Side-chain changes in a minibinder against a DUF177 domain-containing protein

The target is a DUF177 domain-containing protein from Chloroflexota.

Target sequence: MHINVAQLLKEPIGSSRSYQIDESLDMDNINAVKGEVTLIRTNRGLMAKGEITASVTGTCSRCIRSIDYEVSYDFEEECLPSVNASEALSLPDQTDSITIDESQMVDLSEVIRQYTLLTMPVKPLCRPDCAGICPSCGHDLNQGPCRCPSHTYDQRWAKLIRSGKESKT

Starting binder: SIYKIIVKNPLKVFQEILEELNSKSKKKRLEMLFKKFIEFVDEVLDEYPDDSEIRKEVIEFYKEFLEKFLKVWEKKQ

Structure prediction before any mutation:
């Protein structure tokens, strides 16, 4: 998502503009992004303040089912003009800020992607009390107890004991 | 196995995010990642206090992640 900032860059320090974000995305399980970004003219370039809600697809950490949910965050990031190679040798790492390109455009896609990933819960759940899956058969225990024969090892043990008795003749 | 999905896969996600932030991010976002990693470690250790295999795996991943994180952090200096 790109924002043309040419006019804002000509305005006095402290001038601001707000932009509505409502985009469908197809990257890194991020389906859509909505919100508002305010750009504020600073002495070095711009300050971007965003309030974002992202629609994401994850995997339940207990039952492994696909889940769609929303995450919300705010961010504050500096936008700085590009610099030539000789100036870059004396400056901090340029990857620490959003770049205002030669066409005076700002691309917020990477920052929004990173903040969305950092805001997503590490252990998302389809529901707070998810029972998960049976480790033997993969049955969704939220639908009831599994009928996996693995918990019938006593039955196999009983058969083995009976076979031992019968073969002693 | 289920422990691989619950423990190993999320830990690998932290390492993948760290690699991505190394090339295109601020220290601020690196701090956010580290805080989330610590929260995850604490949550797993609290959730499985008696599972020695899970605890061993988490501690080993914590050490590996911390080593990589400090290398990325020092490069941003």
């Amino acid at each position: 998502m790109h924002i043309n900032v040419a006019q804002l860059l000509k305005e006095p320090i402290g001038s601001s503009r707000s932009y509505q974000i409502d985009e469908s995305l197809d990257m890194d399980n991020i389906n859509a992004v909505k919100g508002e970004v305010t750009l504020i003219r600073t002495n070095r370039g711009l300050m971007a303040k965003g309030e974002i809600t992202a629609s994401v697809t994850g995997t339940c950490s207990r039952c492994i089912r696909s889940i769609d949910y929303e995450v919300s965050y705010d961010f504050e990031e500096e936008c700085l003009p590009s610099v030539n190679a000789s100036e870059a040798l004396s400056l901090p790492d340029q990857t620490d800020s959003i770049t205002i390109d030669e066409s005076q455009m700002v691309d917020l896609s990477e920052v929004i992607r990173q903040y969305t990933l950092l805001t997503m819960p590490v252990k998302p759940l389809c529901r707070p009390d998810c029972a998960g899956i049976c480790p033997s058969c993969g049955h969704d225990l939220n639908q009831g107890p599994c009928r996996c024969p693995s918990h019938t090892y006593d039955q196999r043990w009983a058969k083995l004991i009976r076979s031992g008795k019968e073969s002693k003749t | 196995s289920i422990y691989k999905i619950i423990v190993k896969n999320p830990l690998k996600v932290f390492q993948e995010i760290l690699e991505e932030l190394n090339s295109k991010s601020k220290k601020k976002r690196l701090e956010m990642l580290f805080k989330k990693f610590i929260e995850f470690v604490d949550e797993v250790l609290d959730e499985y206090p008696d599972d020695s295999e899970i605890r061993k795996e988490v501690i080993e991943f914590y050490k590996e992640f911390l080593e990589k994180f400090l290398k990325v952090w020092e490069k941003k200096q």

Nothing was measured in the lab, so all structures and effects on binding here are computed predictions.

The first variant, I17→L/K75→R, had a positive predicted effect and became the running best. In the binder's first helix, I17 had only grazed target L118, whereas leucine packed against target L117. Position 75 made no lasting contact with either side chain, so better hydrophobic fit at 17 is the likelier explanation.

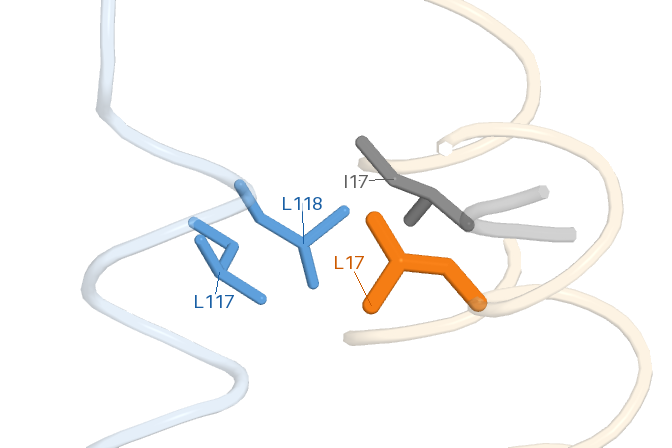
I17→L beside target L117 and L118, with the old side chain gray, the new one orange and target residues blue. These views use one predicted model apiece and draw its polar contacts as dashes; the discussion ignores those that don't recur across predictions.

With K4→E/S25→I, the predicted effect was negative. Binder loop residue S25 had formed a backbone hydrogen bond to target D96, but isoleucine only brushed T95 and D96. A branched side chain may have disturbed the loop. Position 4 stayed off the interface.

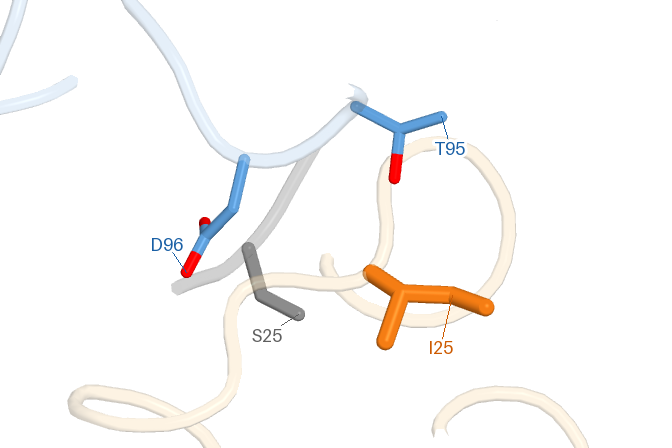
S25→I near target T95 and D96.

E20→I/R29→Q/K76→L came out strongly negative in the prediction. The binder shifted and lost salt bridges from E20 to target R113, R29 to target E77, and K76 to target D96. Q29, in the second helix, still hydrogen-bonded to target Q114 but had no charge to offer E77. Any of these losses could have mattered.

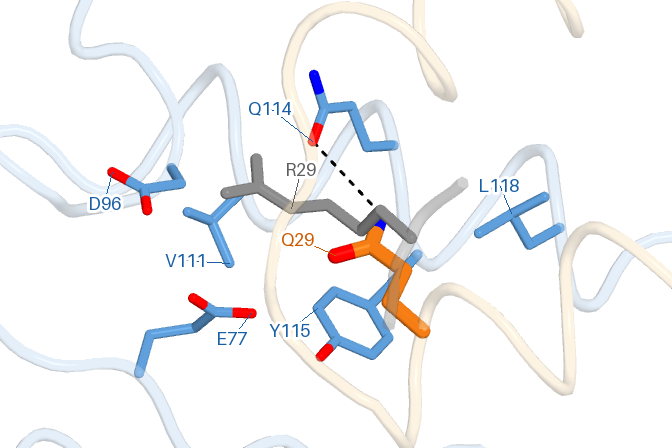
R29→Q with target E77, Q114, Y115 and L118.

A large negative effect was predicted for L17→V/K24→M/E53→Q. Binder L17 had rested on target L117, K24 had skimmed target T95, D96 and E110, and E53 had made no stable contact. The variant could not be placed reliably on the target, leaving no new contacts to explain the result.

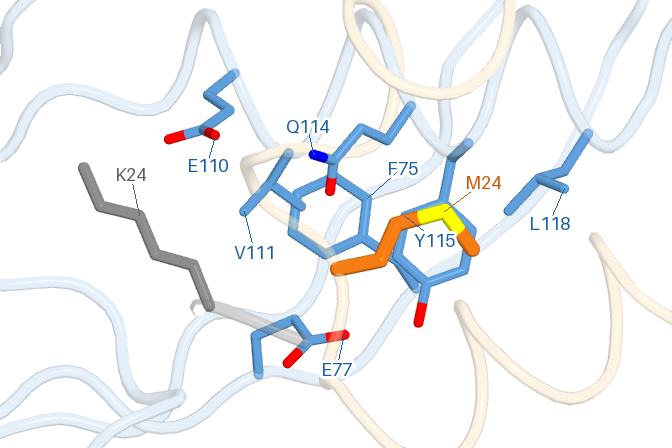
K24→M laid onto the earlier pose, near target E77, E110 and Q114.

For I2→R/E16→Q/K26→S the predicted effect was positive, making it the running best. In a shifted pose, binder position 2 moved from target I133 to W157, and loop residue S26 added a hydrogen bond to target E77 while staying against D96. Position 16 made no lasting contact, and L17 left target L117. A small hydroxyl may suit this acidic patch, though its contribution was not isolated.

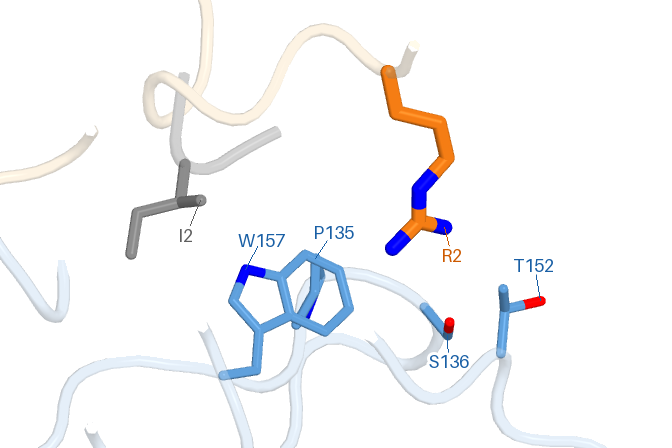
I2→R near target P135 and W157, with the old binder laid onto the new pose.

E20→W/M32→L had a strongly negative predicted effect. Binder W20 gave up the salt bridge to target R113 and lay across Q114, L117 and L118. L32 touched target Y115 and L118 as methionine had, but the pose moved and binder R29 lost L118. The bulky ring or the less flexible leucine may have fitted poorly.

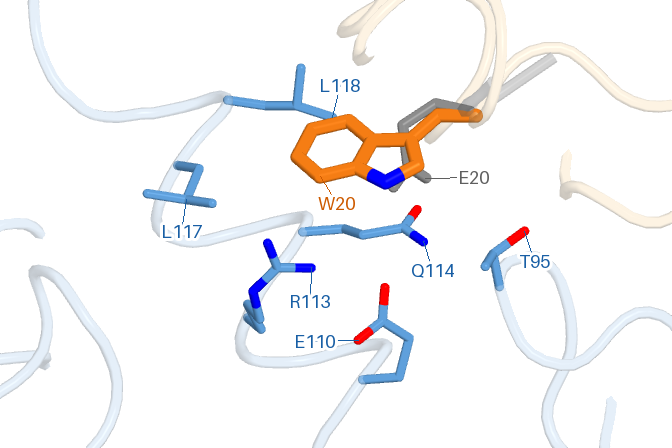
E20→W with target R113, Q114, L117 and L118, the old binder laid onto the new pose.

The prediction for R2→L/K36→R/E39→K was also strongly negative. Binder L2 sat on target I133 and P135 instead of W157. In the second helix, R36 hydrogen-bonded to the target backbone at L118 and M120 but lost lysine's packing on V122, and position 39 lost its light touch there. The pose shifted, and poorer coverage of V122 is one possible cause.

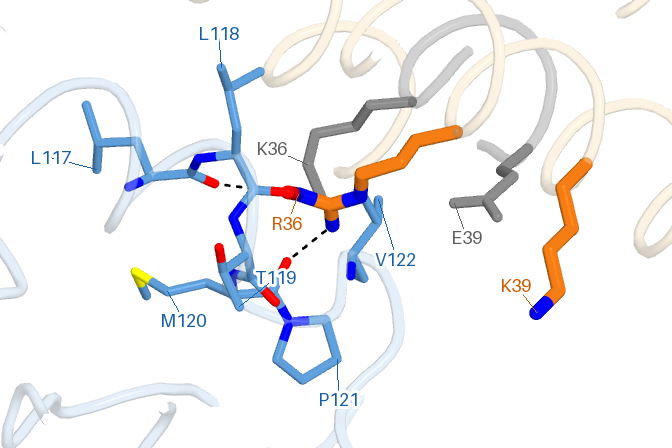
K36→R/E39→K beside target L118, M120 and V122.

V13→Y/S23→H gave a positive predicted effect and took over as the running best. Binder V13 had made no stable contact, while the longer tyrosine reached from the first helix to target V122. In the loop, histidine turned serine's glancing contacts into hydrogen bonds with target E110 and R113. Either change could have helped.

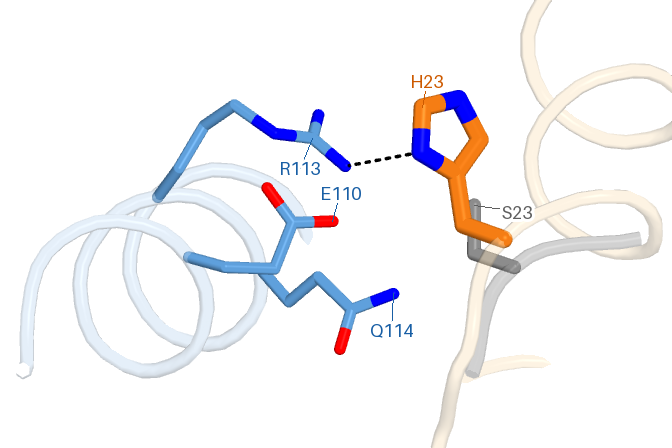
S23→H with target E110, R113 and Q114.

The predicted effect of N9→E/K24→P was negative. Binder K24 had packed on target T95 and made a backbone hydrogen bond to Q114, whereas proline merely grazed E110 in a shifted pose. Proline restricts the backbone and has no amide hydrogen, which may not suit this loop. Position 9 made no lasting contact either way.

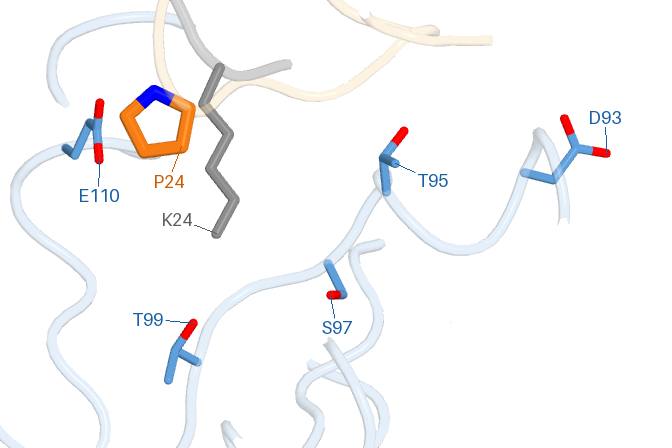
K24→P near target T95, T99 and E110.

S26→N/K36→W/E39→V was predicted to have a large negative effect. Binder N26 kept the hydrogen bond to target E77. W36 spread over target L118 and M120 through V122 but lost lysine's hydrogen bonds to backbone there, V39 lost V122, and the pose moved. Extra hydrophobic surface may have been a poor substitute for an amine that satisfied exposed carbonyls.

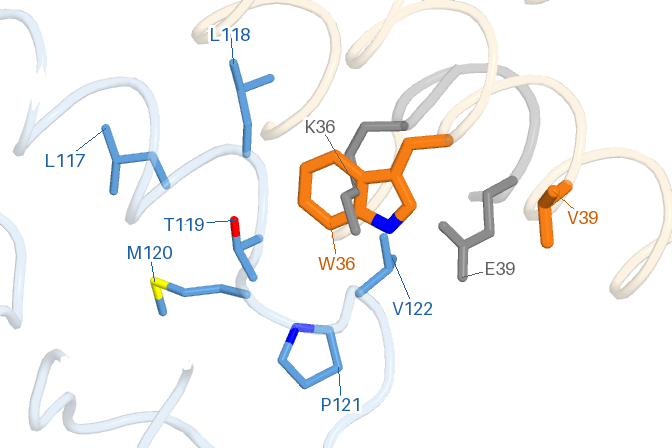
K36→W/E39→V beside target L118, M120, P121 and V122.

E20→I/F40→L/K76→L had a positive predicted effect and became the running best. Binder I20 traded the salt bridge with target R113 for packing on Q114, L117 and L118, a largely nonpolar patch. L40 stayed on target V122, and L76, in the third helix, moved from target D96 to T95. Binder N9 also reached target T59, and K12 hydrogen-bonded to target N29. E20→I and K76→L had fared badly alongside R29→Q, which casts suspicion on losing that arginine, although the surrounding sequence had also changed.

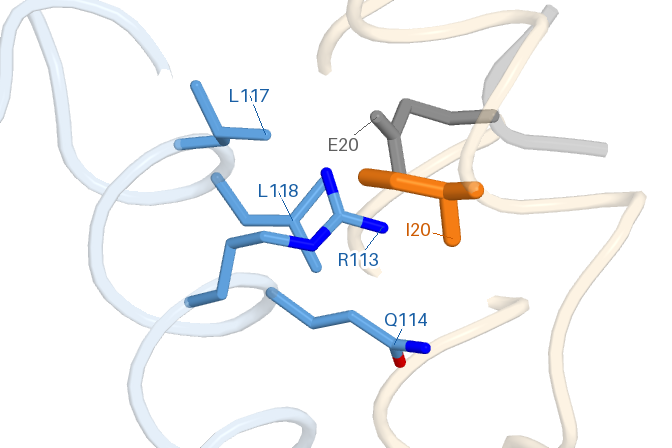
E20→I with target R113, Q114, L117 and L118.

For I5→T/E43→V, the predicted effect was negative. Binder position 5 left target I64 for R62 and K123, hydrogen-bonding to the latter. V43 still packed on target V122 and K123 but could not keep glutamate's salt bridge, and binder Y13 lost its hydrogen bonds to the target backbone. The new polar contact apparently did not make up for these losses.

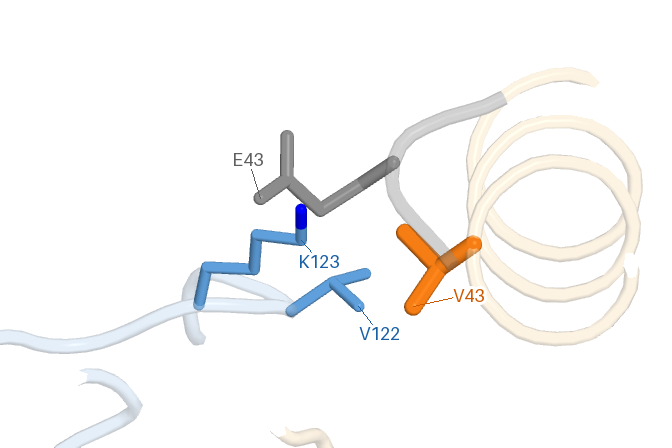
E43→V beside target V122 and K123.

I6→V/I20→H/R29→W produced a strongly negative prediction. Binder position 6 slipped from target I64 and I133 to S61, and H20 lost isoleucine's hydrophobic packing as the pose shifted. W29 still lay on target Q114, Y115 and L118, but without the salt bridge to E77 or the hydrogen bond to Q114. This again suggests that position 29 needs arginine's charge, without isolating it.

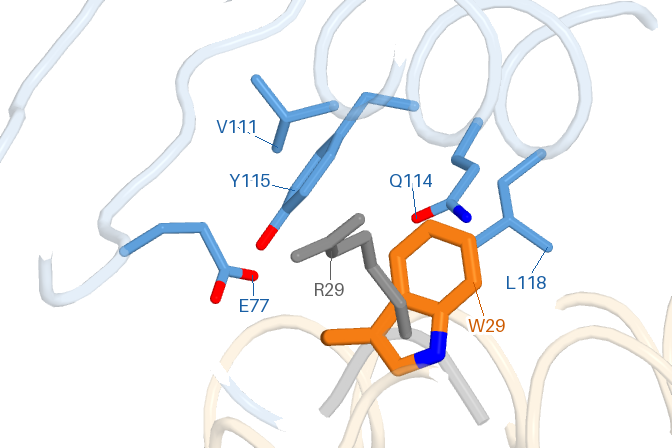
R29→W with target E77, Q114, Y115 and L118.

E19→D/D46→G was neutral in the prediction, and the running best stayed as it was. The shorter acid at binder position 19 kept the salt bridge to target R113, and position 46 had no stable contact to lose.

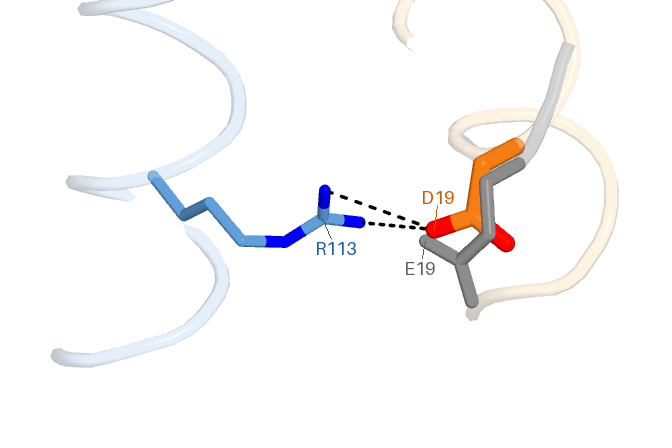
E19→D beside target R113.

The predicted effect was negative for I5→F/I20→V/L40→Y. Binder F5 and Y40 kept their target partners, I64 and V122, but V20 held only Q114 and lost L117 and L118. Valine may be too short for that patch, although the new aromatic rings could also have contributed.

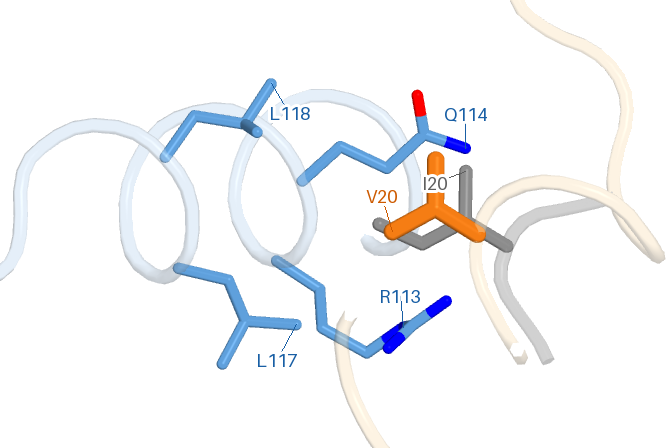
I20→V with target R113, Q114, L117 and L118.

The best design overall came from the E20→I/F40→L/K76→L variant and also carried I2→R/V13→Y/E16→Q/I17→L/S23→H/K26→S/K75→R. It was predicted to be far better than the start, with a confidently modelled interface.

Final binder: SRYKIIVKNPLKYFQQLLEILNHKSSKKRLEMLFKKFIELVDEVLDEYPDDSEIRKEVIEFYKEFLEKFLKVWERLQ

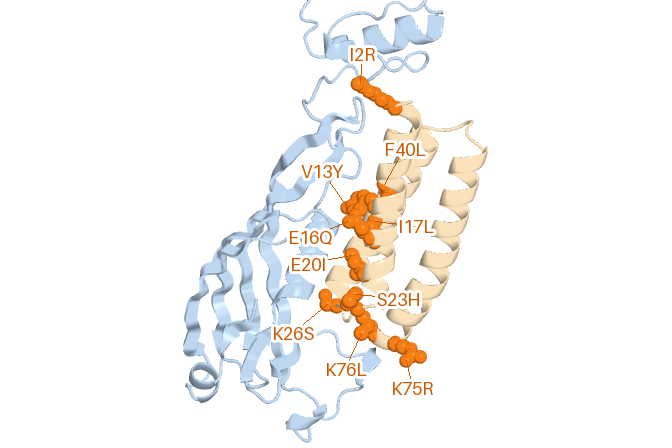
The final complex, with the target pale blue, the binder pale orange and side chains that differ from the start as orange spheres.

The predictions favor a binder that covers the target helix from Q114 to L118 with moderately sized hydrophobic side chains, here I20, M32 and L33. Target V122 takes binder Y13 and L40, with the tyrosine also hydrogen-bonding to the target backbone at L117 and M120, while binder I5 and I6 cover target I64.

Around that packing, the predictions favor matched polar partners: binder R29 for target E77 and Q114, S26 for E77, K36 for the M120 backbone, an acid at 19 for R113, and acids at 43 and 47 for K123. They argue against tryptophan at binder positions 20, 29 or 36, valine or histidine at 20, an uncharged residue at 29, and proline at 24 or isoleucine at 25 in the loop. Because every variant combined changes, these single-position preferences remain inferences.